Designing a minibinder against a winged helix-turn-helix domain from Natronomonas salina

The surface this binder covers runs along the N-terminal helices of its target, a winged helix-turn-helix domain-containing protein from Natronomonas salina, and takes in nearby loops and the C-terminal tail. It offers a mix of aromatic, aliphatic, polar and charged side chains. The binder is a 78-residue minibinder made of two helices joined by a loop.

Target sequence: MSYLQVNTSIGMTDEWNNIGFIVSSRYRKIVIRELHENPSTPSQIAERADVSIANISNALSQLRENNCVELLVDEERRKGRVYGLTETGQAIWDDLEEKQLL

Starting binder sequence: SSEVLESLLEMMRSFVFFMARFDNFADALVPPDDGSEEAIEAERIGDKMYELLQSLNRLIQAVAELAEEEEEEEEEDQ

Predicted starting complex, target first:
């Protein structure tokens, strides 16, 4: 296998690894889906999905650590913290849709 | 070789599809009751599947490195 083929193969594993990160947690998948529709606060996501805010907040933290979501408002704001998908998070959503893994 | 690497990539793809189907199955089987033992176990299984995915990724990287080394050795033998 040539150097270019090896690098392309490694790039493909990063893509599948990102998909695995999302689909391995019910709550991470819920958060990505909801933020794809609209930038939202944790309370809005929890209410729309009928799940606990604790699980949504935990998923948001994990997604933020992995650069899948970003805070769209001042970090010092305690209420009304609106999150959105990053470019990475949007790419993962597009990939999930393309592969029919939603 | 490229055949081994392609097989591992297909296995990785298949495993991620399995992970997604398990997640959908768990959603259908376990209602959104965050306190149930079934909901907790489903998340634990997801965590373990992701850990296995990480191990498979590391194996693929190692095999890719060996394939590069094999290519270099074959060129030197000629």
């Amino acid at each position: 296998m040539s150097y270019l083929q090896v690098n392309t193969s490694i790039g493909m594993t990063d893509e599948w690894n990102n998909i695995g990160f999302i689909v391995s947690s019910r709550y991470r998948k819920i958060v990505i889906r909801e933020l794809h529709e609209n930038p939202s606060t944790p309370s809005q996501i929890a209410e729309r999905a009928d799940v606990s805010i604790a699980n949504i907040s935990n998923a948001l933290s994990q997604l933020r650590e992995n650069n899948c979501v970003e805070l769209l408002v001042d970090e010092e704001r305690r209420k009304g913290r609106v999150y959105g998908l990053t470019e990475t998070g949007q790419a993962i959503w597009d990939d999930l849709e393309e592969k029919q893994l939603l | 070789s490229s055949e081994v690497l392609e097989s591992l990539l297909e296995m990785m793809r298949s495993f991620v599809f399995f992970m997604a189907r398990f997640d959908n199955f768990a959603d259908a089987l376990v209602p959104p009751d965050d306190g149930s033992e079934e909901a907790i176990e489903a998340e634990r299984i997801g965590d373990k599947m992701y850990e296995l995915l990480q191990s498979l990724n590391r194996l693929i990287q190692a095999v890719a490195e060996l394939a590069e080394e094999e290519e270099e050795e074959e060129e030197e033998d000629q």

The structures and binding effects described here are all model predictions, and none is a laboratory result. In each round, a script makes one or more substitutions in the incumbent, the best binder so far, and the variant is compared with it.

1. The first round tries p.Ser2Glu at the tip of the binder's first helix, where the serine rests against the target's Met1. Predicted affinity is essentially unchanged, and the starting design stays the incumbent. The glutamate keeps that contact and adds a hydrogen bond to the target's Gln5. A bond at a helix end probably competes with water, which may be why it earns so little.

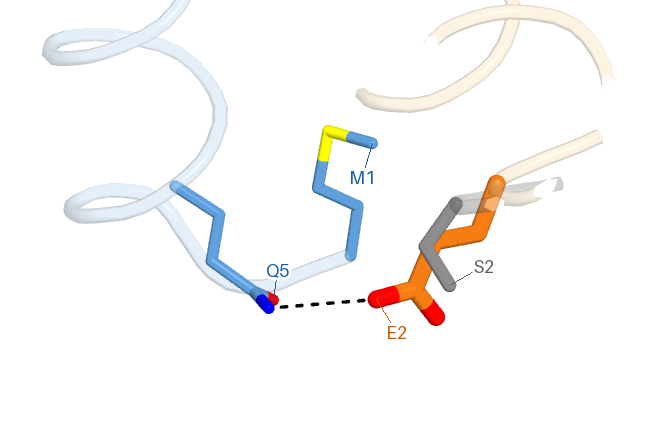
The p.Ser2Glu substitution beside the target's Met1 and Gln5, with the old side chain in gray, the new one in orange and target residues in blue. In every panel, a dashed line is a polar contact in that particular model; the discussion ignores those that don't recur across predictions.

2. Next comes p.Leu9Met/p.Met19Ser, both in the first helix. The leucine lies against the target's Ser9, and the methionine against its Gly20 and Ser24. The pair brings a large predicted loss and is dropped. The new methionine shifts to the target's Met12, while the serine only grazes its Val23 and Ser24. Removing a long nonpolar side chain at position 19 plausibly leaves a gap, though either substitution could be responsible.

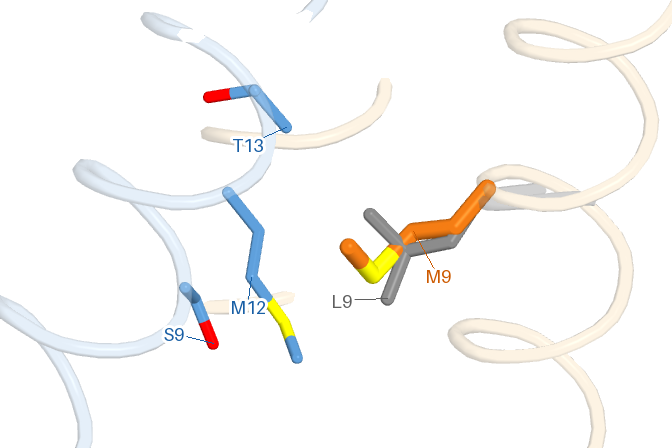
The p.Leu9Met substitution with the target's Ser9, Met12 and Thr13.

3. In the second helix, p.Leu53Phe replaces a leucine that only brushes the target's Trp16, Asn17 and Gly20. The variant is predicted to bind far more weakly and is discarded. No reliable bound structure emerges, so there are no new contacts to inspect. A rigid ring may be too bulky here, either for the interface or for the packing between the binder's helices.

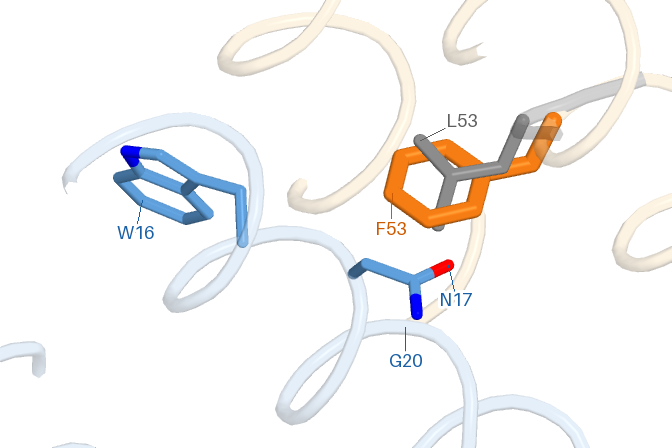
The p.Leu53Phe substitution near the target's Trp16, Asn17 and Gly20.

4. Near the end of the second helix, p.Glu71Leu replaces a glutamate that touches the target's Met1 and hydrogen-bonds to the backbone of the target's Ser2. Predicted affinity rises, and this variant becomes the incumbent. The leucine lies across the target's Met1, Ser2 and Tyr3, suggesting that nonpolar cover suits this patch better than a charge and one hydrogen bond. Elsewhere, the binder's Tyr50 loses its bond to the target's Asn17 and gains contact with the target's Ser24.

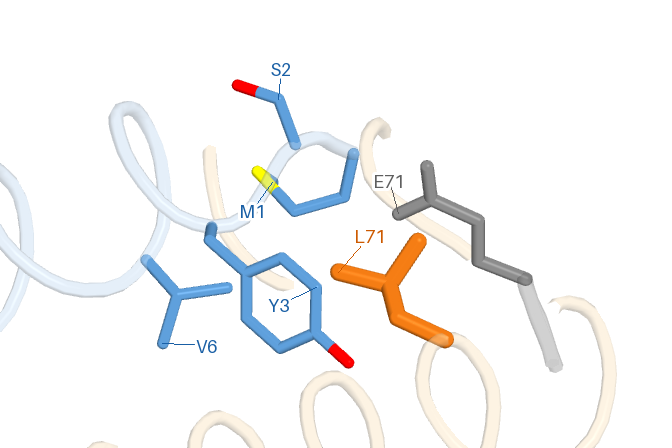
The p.Glu71Leu substitution with the target's Met1, Ser2, Tyr3 and Val6.

5. With Leu71 now in the binder, p.Ser2Glu is tried again, the serine still touching the target's Met1. It is predicted to be harmless but no improvement, and the incumbent stands. This time the glutamate contacts only that methionine, so the hydrogen bond seen in round 1 does not look like a dependable feature.

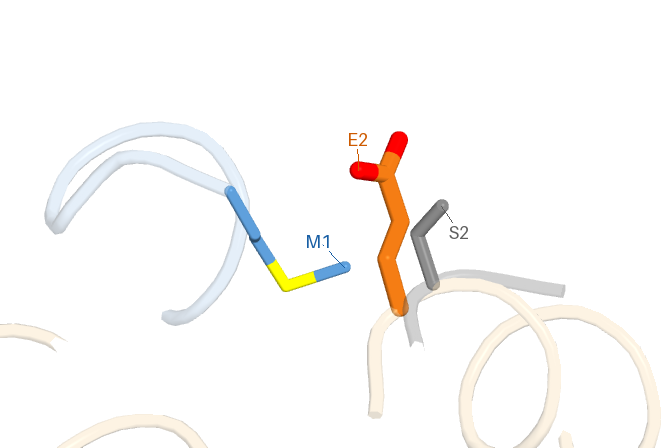
The p.Ser2Glu substitution next to the target's Met1.

6. One turn along the first helix, p.Leu5Ser replaces a leucine that nestles against the target's Met1 and Ser9. The result is a large predicted loss, so the leucine stays. Serine makes no lasting contact with the target, and the binder's Ser2 and Leu71 both lose touch with the target's Met1. The leucine seems to organize a small nonpolar cluster that holds the target's N-terminus between the binder's helices.

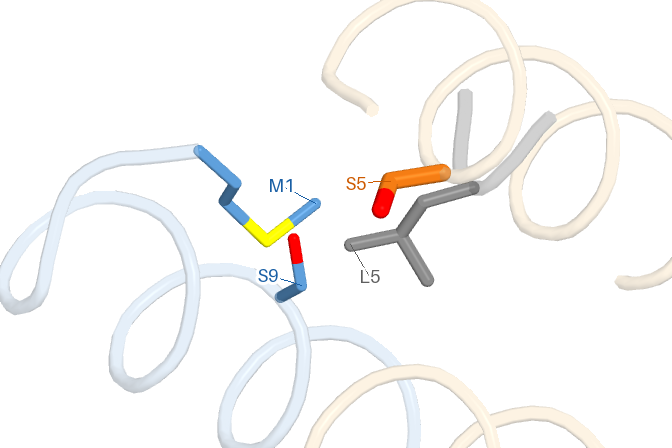
The p.Leu5Ser substitution with the target's Met1 and Ser9.

7. This round tries p.Asn57Ala/p.Glu68Leu in the second helix. In the incumbent, the asparagine only skims the target's Thr13 and Asn17, and the glutamate lies against its Val6. The variant is predicted to bind more tightly and takes over as incumbent. The leucine covers the target's Tyr3 as well as Val6, while the alanine just grazes its Thr13. The binder's Asp34 also gains contacts with the target's Tyr27, Val51 and Ser52, as several contacts with the target's Arg26 fade. Extending the nonpolar patch of round 4 is a plausible explanation, but neither substitution is tested alone.

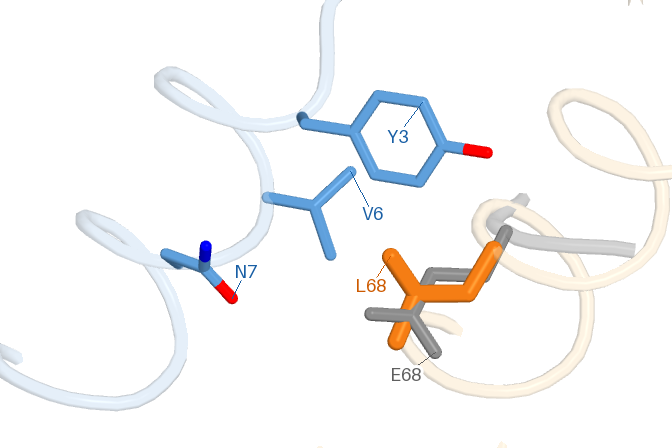
The p.Glu68Leu substitution with the target's Tyr3, Val6 and Asn7.

8. In the middle of the first helix, p.Arg13Lys changes an arginine that leans on the target's Trp16. Predicted affinity holds level, and the arginine is retained. Lysine leans on the same ring. Both residues have a long stalk and a positive tip, a combination that generally sits well against tryptophan.

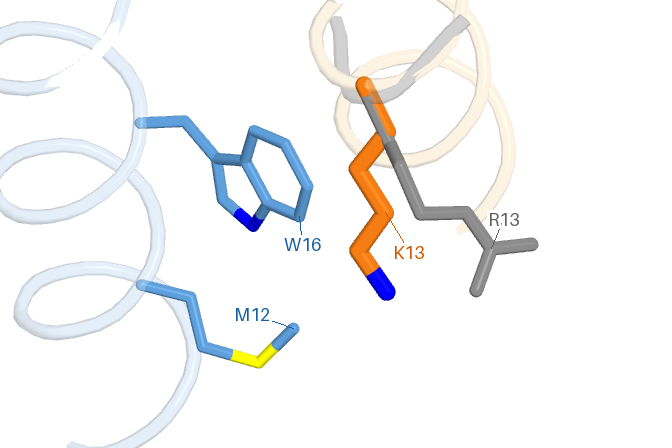
The p.Arg13Lys substitution beside the target's Met12 and Trp16.

9. The substitution p.Val16Ile adds one carbon to a first-helix valine that fits against the target's Trp16 and Ile19. It is predicted to be harmful and is set aside. Isoleucine touches the same two residues, so the contacts do not explain the loss. The space may already be filled by valine.

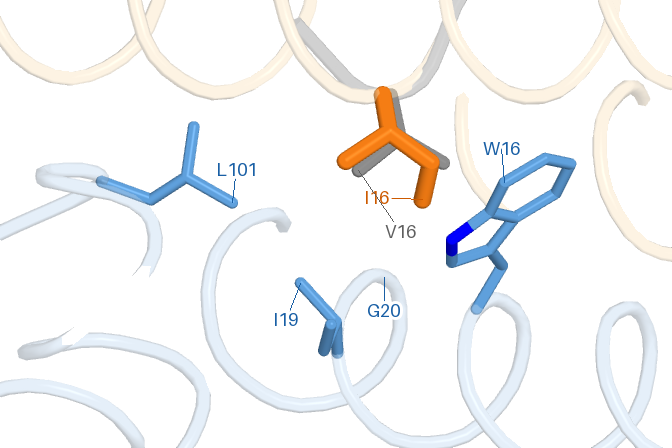
The p.Val16Ile substitution among the target's Trp16, Ile19, Gly20 and Leu101.

10. The pair p.Phe17Thr/p.Glu72Tyr alters both helices. The phenylalanine sits against the target's Trp16 and Leu101, while the glutamate hardly reaches its Tyr3. Predicted affinity falls sharply, and neither substitution is kept. The variant cannot be placed on the target with confidence. Losing a ring that bridges two hydrophobic residues is the likelier cause, although the new tyrosine may contribute.

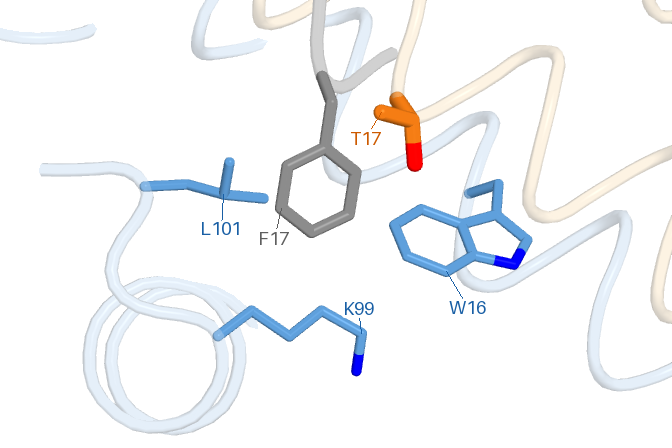
The p.Phe17Thr substitution, laid onto the earlier design's pose, with the target's Trp16, Lys99 and Leu101.

11. With p.Glu43Val/p.Leu71Ile, changes come at both ends of the second helix. The glutamate hydrogen-bonds to the target's Ser25 and touches its Tyr27, and the leucine covers the target's Ser2 and Tyr3. There is no clear predicted gain or loss, so the incumbent remains. Isoleucine keeps both of the leucine's contacts, while valine gives up the hydrogen bond and only brushes the tyrosine. The binder's loop trades some Asp34 contacts for new ones through Val30 and Pro32. In this combination, at least, the glutamate's bond appears dispensable.

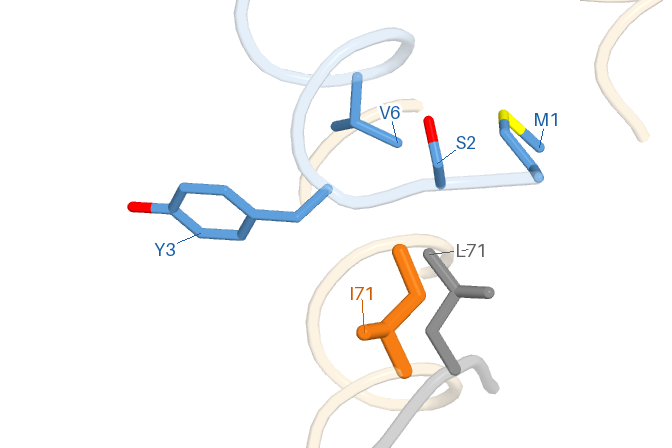
The p.Leu71Ile substitution with the target's Met1, Ser2, Tyr3 and Val6.

12. Returning to the arginine that lies on the target's Trp16, this round tries p.Arg13Leu. The variant is predicted to bind much more weakly and is dropped. It yields no trustworthy bound structure. Since lysine is tolerated here, the position seems to need length, positive charge or both, and a short nonpolar branch offers neither.

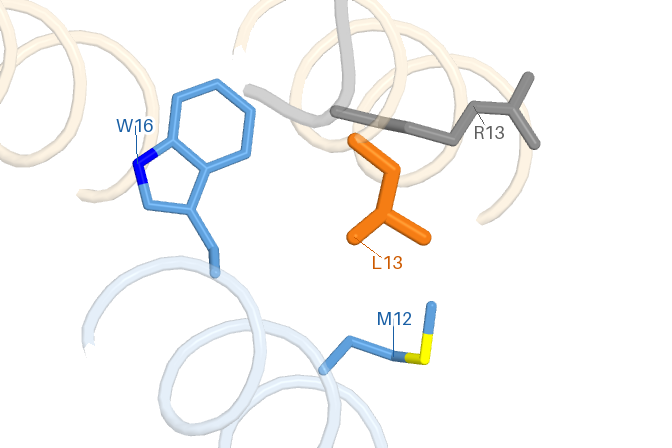
The p.Arg13Leu substitution beside the target's Met12 and Trp16.

13. In the first helix, p.Met12Gln/p.Ala20Val replaces a methionine spanning the target's Thr13, Trp16 and Asn17, and an alanine touching its Val23. Together they give a predicted loss and are not carried forward. Glutamine hydrogen-bonds to the side chain and backbone of the target's Thr13 and still touches its Trp16, while valine adds contact with its Leu101. Partly burying a polar amide may cost more than those bonds repay, or the valine may crowd its site. The pair cannot separate these explanations.

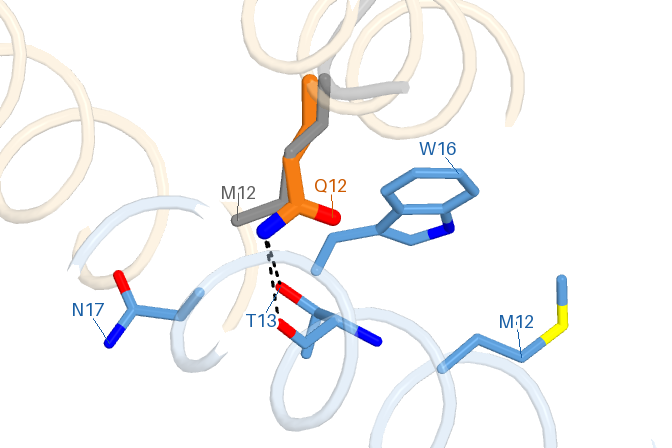
The p.Met12Gln substitution with the target's Met12, Thr13, Trp16 and Asn17.

14. The substitution p.Glu43Leu revisits the second-helix glutamate that meets the target's Ser25 and Tyr27. Predicted affinity drops steeply, and the glutamate stays. No bound arrangement is modelled with confidence. The missing hydrogen bond is an unconvincing explanation, because the valine in round 11 also lacks it. Leucine's longer, forked shape may fit poorly, but there are no contacts to confirm this.

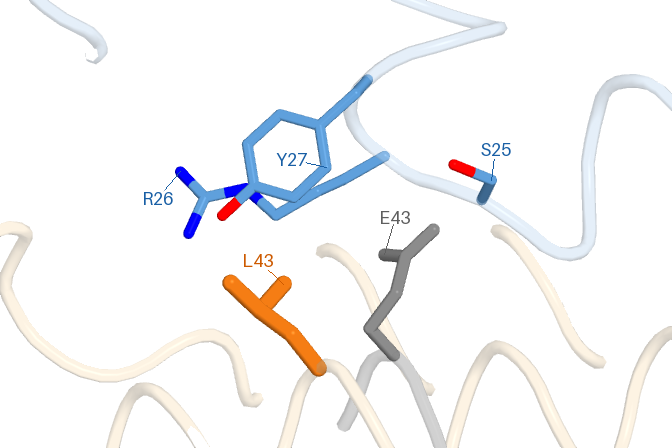
The p.Glu43Leu substitution, laid onto the earlier design's pose, with the target's Ser25, Arg26 and Tyr27.

15. The pair p.Ala20Gly/p.Pro32Ala changes the first-helix alanine that touches the target's Val23 and a loop proline that just reaches its Asp50. The predicted effect is neutral, leaving the incumbent in place. Both new residues make only glancing contact, and the binder's Met19 now touches the target's Val23, perhaps making up for the lost methyl group.

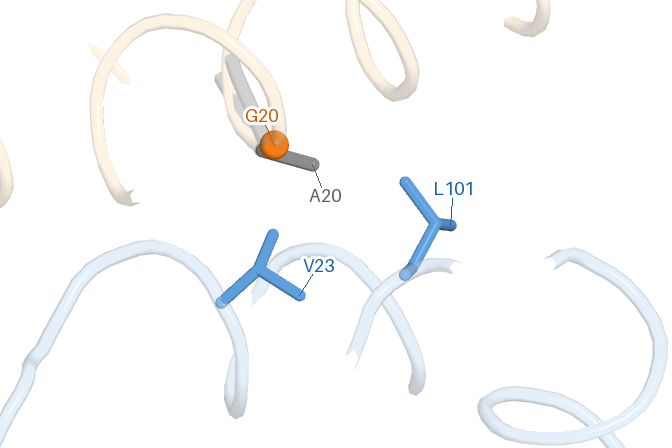
The p.Ala20Gly substitution near the target's Val23 and Leu101.

16. Back at the binder's N-terminus, p.Ser2Ala removes the hydroxyl from the serine resting on the target's Met1. Predicted affinity hardly moves, and the serine is kept. Alanine makes the same contact. With serine, glutamate and alanine all faring alike, this contact seems to depend little on the side chain.

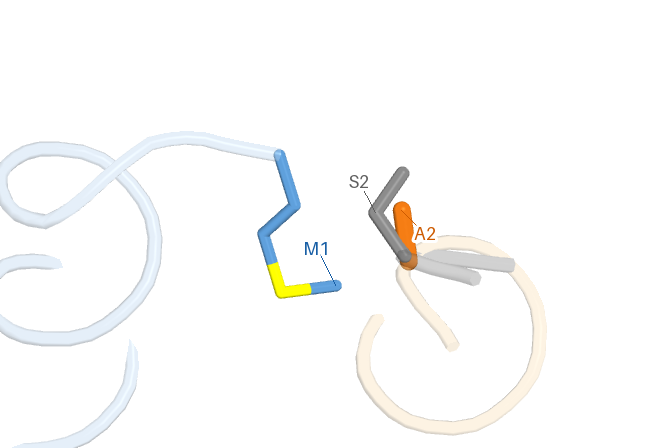
The p.Ser2Ala substitution next to the target's Met1.

17. In the second helix, p.Tyr50Leu replaces a tyrosine lying over the target's Gly20 and Phe21. The substitution is predicted to be very harmful and is discarded. The variant has no dependable bound structure. Glycine leaves a flat stretch on the target's helix, and a ring can probably cover it and meet the neighboring phenylalanine in a way leucine cannot.

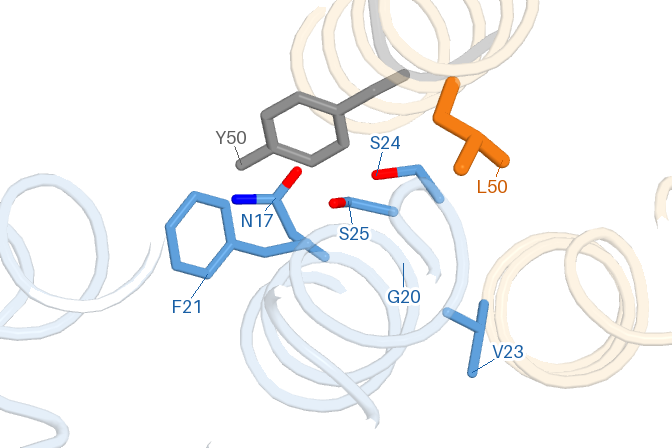
The p.Tyr50Leu substitution, laid onto the earlier design's pose, with target residues including Gly20, Phe21 and Ser24.

The best design overall is the incumbent from round 7, carrying p.Asn57Ala/p.Glu68Leu/p.Glu71Leu. It is predicted to bind more tightly than the starting design, and its interface is modelled with confidence.

Final binder sequence: SSEVLESLLEMMRSFVFFMARFDNFADALVPPDDGSEEAIEAERIGDKMYELLQSLARLIQAVAELALEELEEEEEDQ

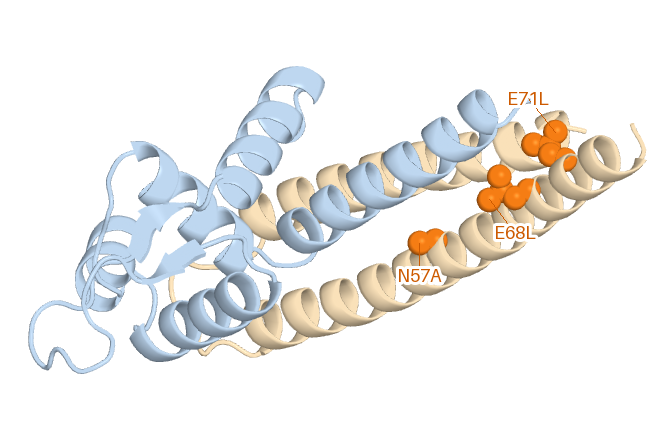
The whole final complex, with the target in pale blue, the binder in pale orange and the side chains that differ from the start as orange spheres.

What does this target want from a binder? At its N-terminus, the predictions favor nonpolar cover for Met1, Tyr3 and Val6. On the binder, that means leucine at position 5 and leucine, or probably isoleucine, at 71. Leucine at 68 fits the pattern, though its predicted gain is shared with alanine at 57. Binder position 2 is permissive.

In the center, the predictions favor a close fit around the target's Trp16, with valine at binder position 16 and arginine or lysine at 13. They also favor keeping the binder's Tyr50 over the target's Gly20 and Phe21. The binder's Leu9, Met12, Phe17 and Met19 look worth preserving, although each is changed only as part of a pair.

At the polar edge, the binder's Asp23 and Asp27 form salt bridges with the target's Lys29 and Arg26, respectively. The binder's Asn24 hydrogen-bonds to that same lysine, and its Asp34 to the target's Ser52 and Asn55. These contacts suit the surface, but no round tests them.

The predictions argue against extra bulk at binder positions 16 and 53, serine at 5, and leucine at 13, 43 or 50. They give little reason to chase new hydrogen bonds, favoring side chains that cover the target's nonpolar patches without crowding them.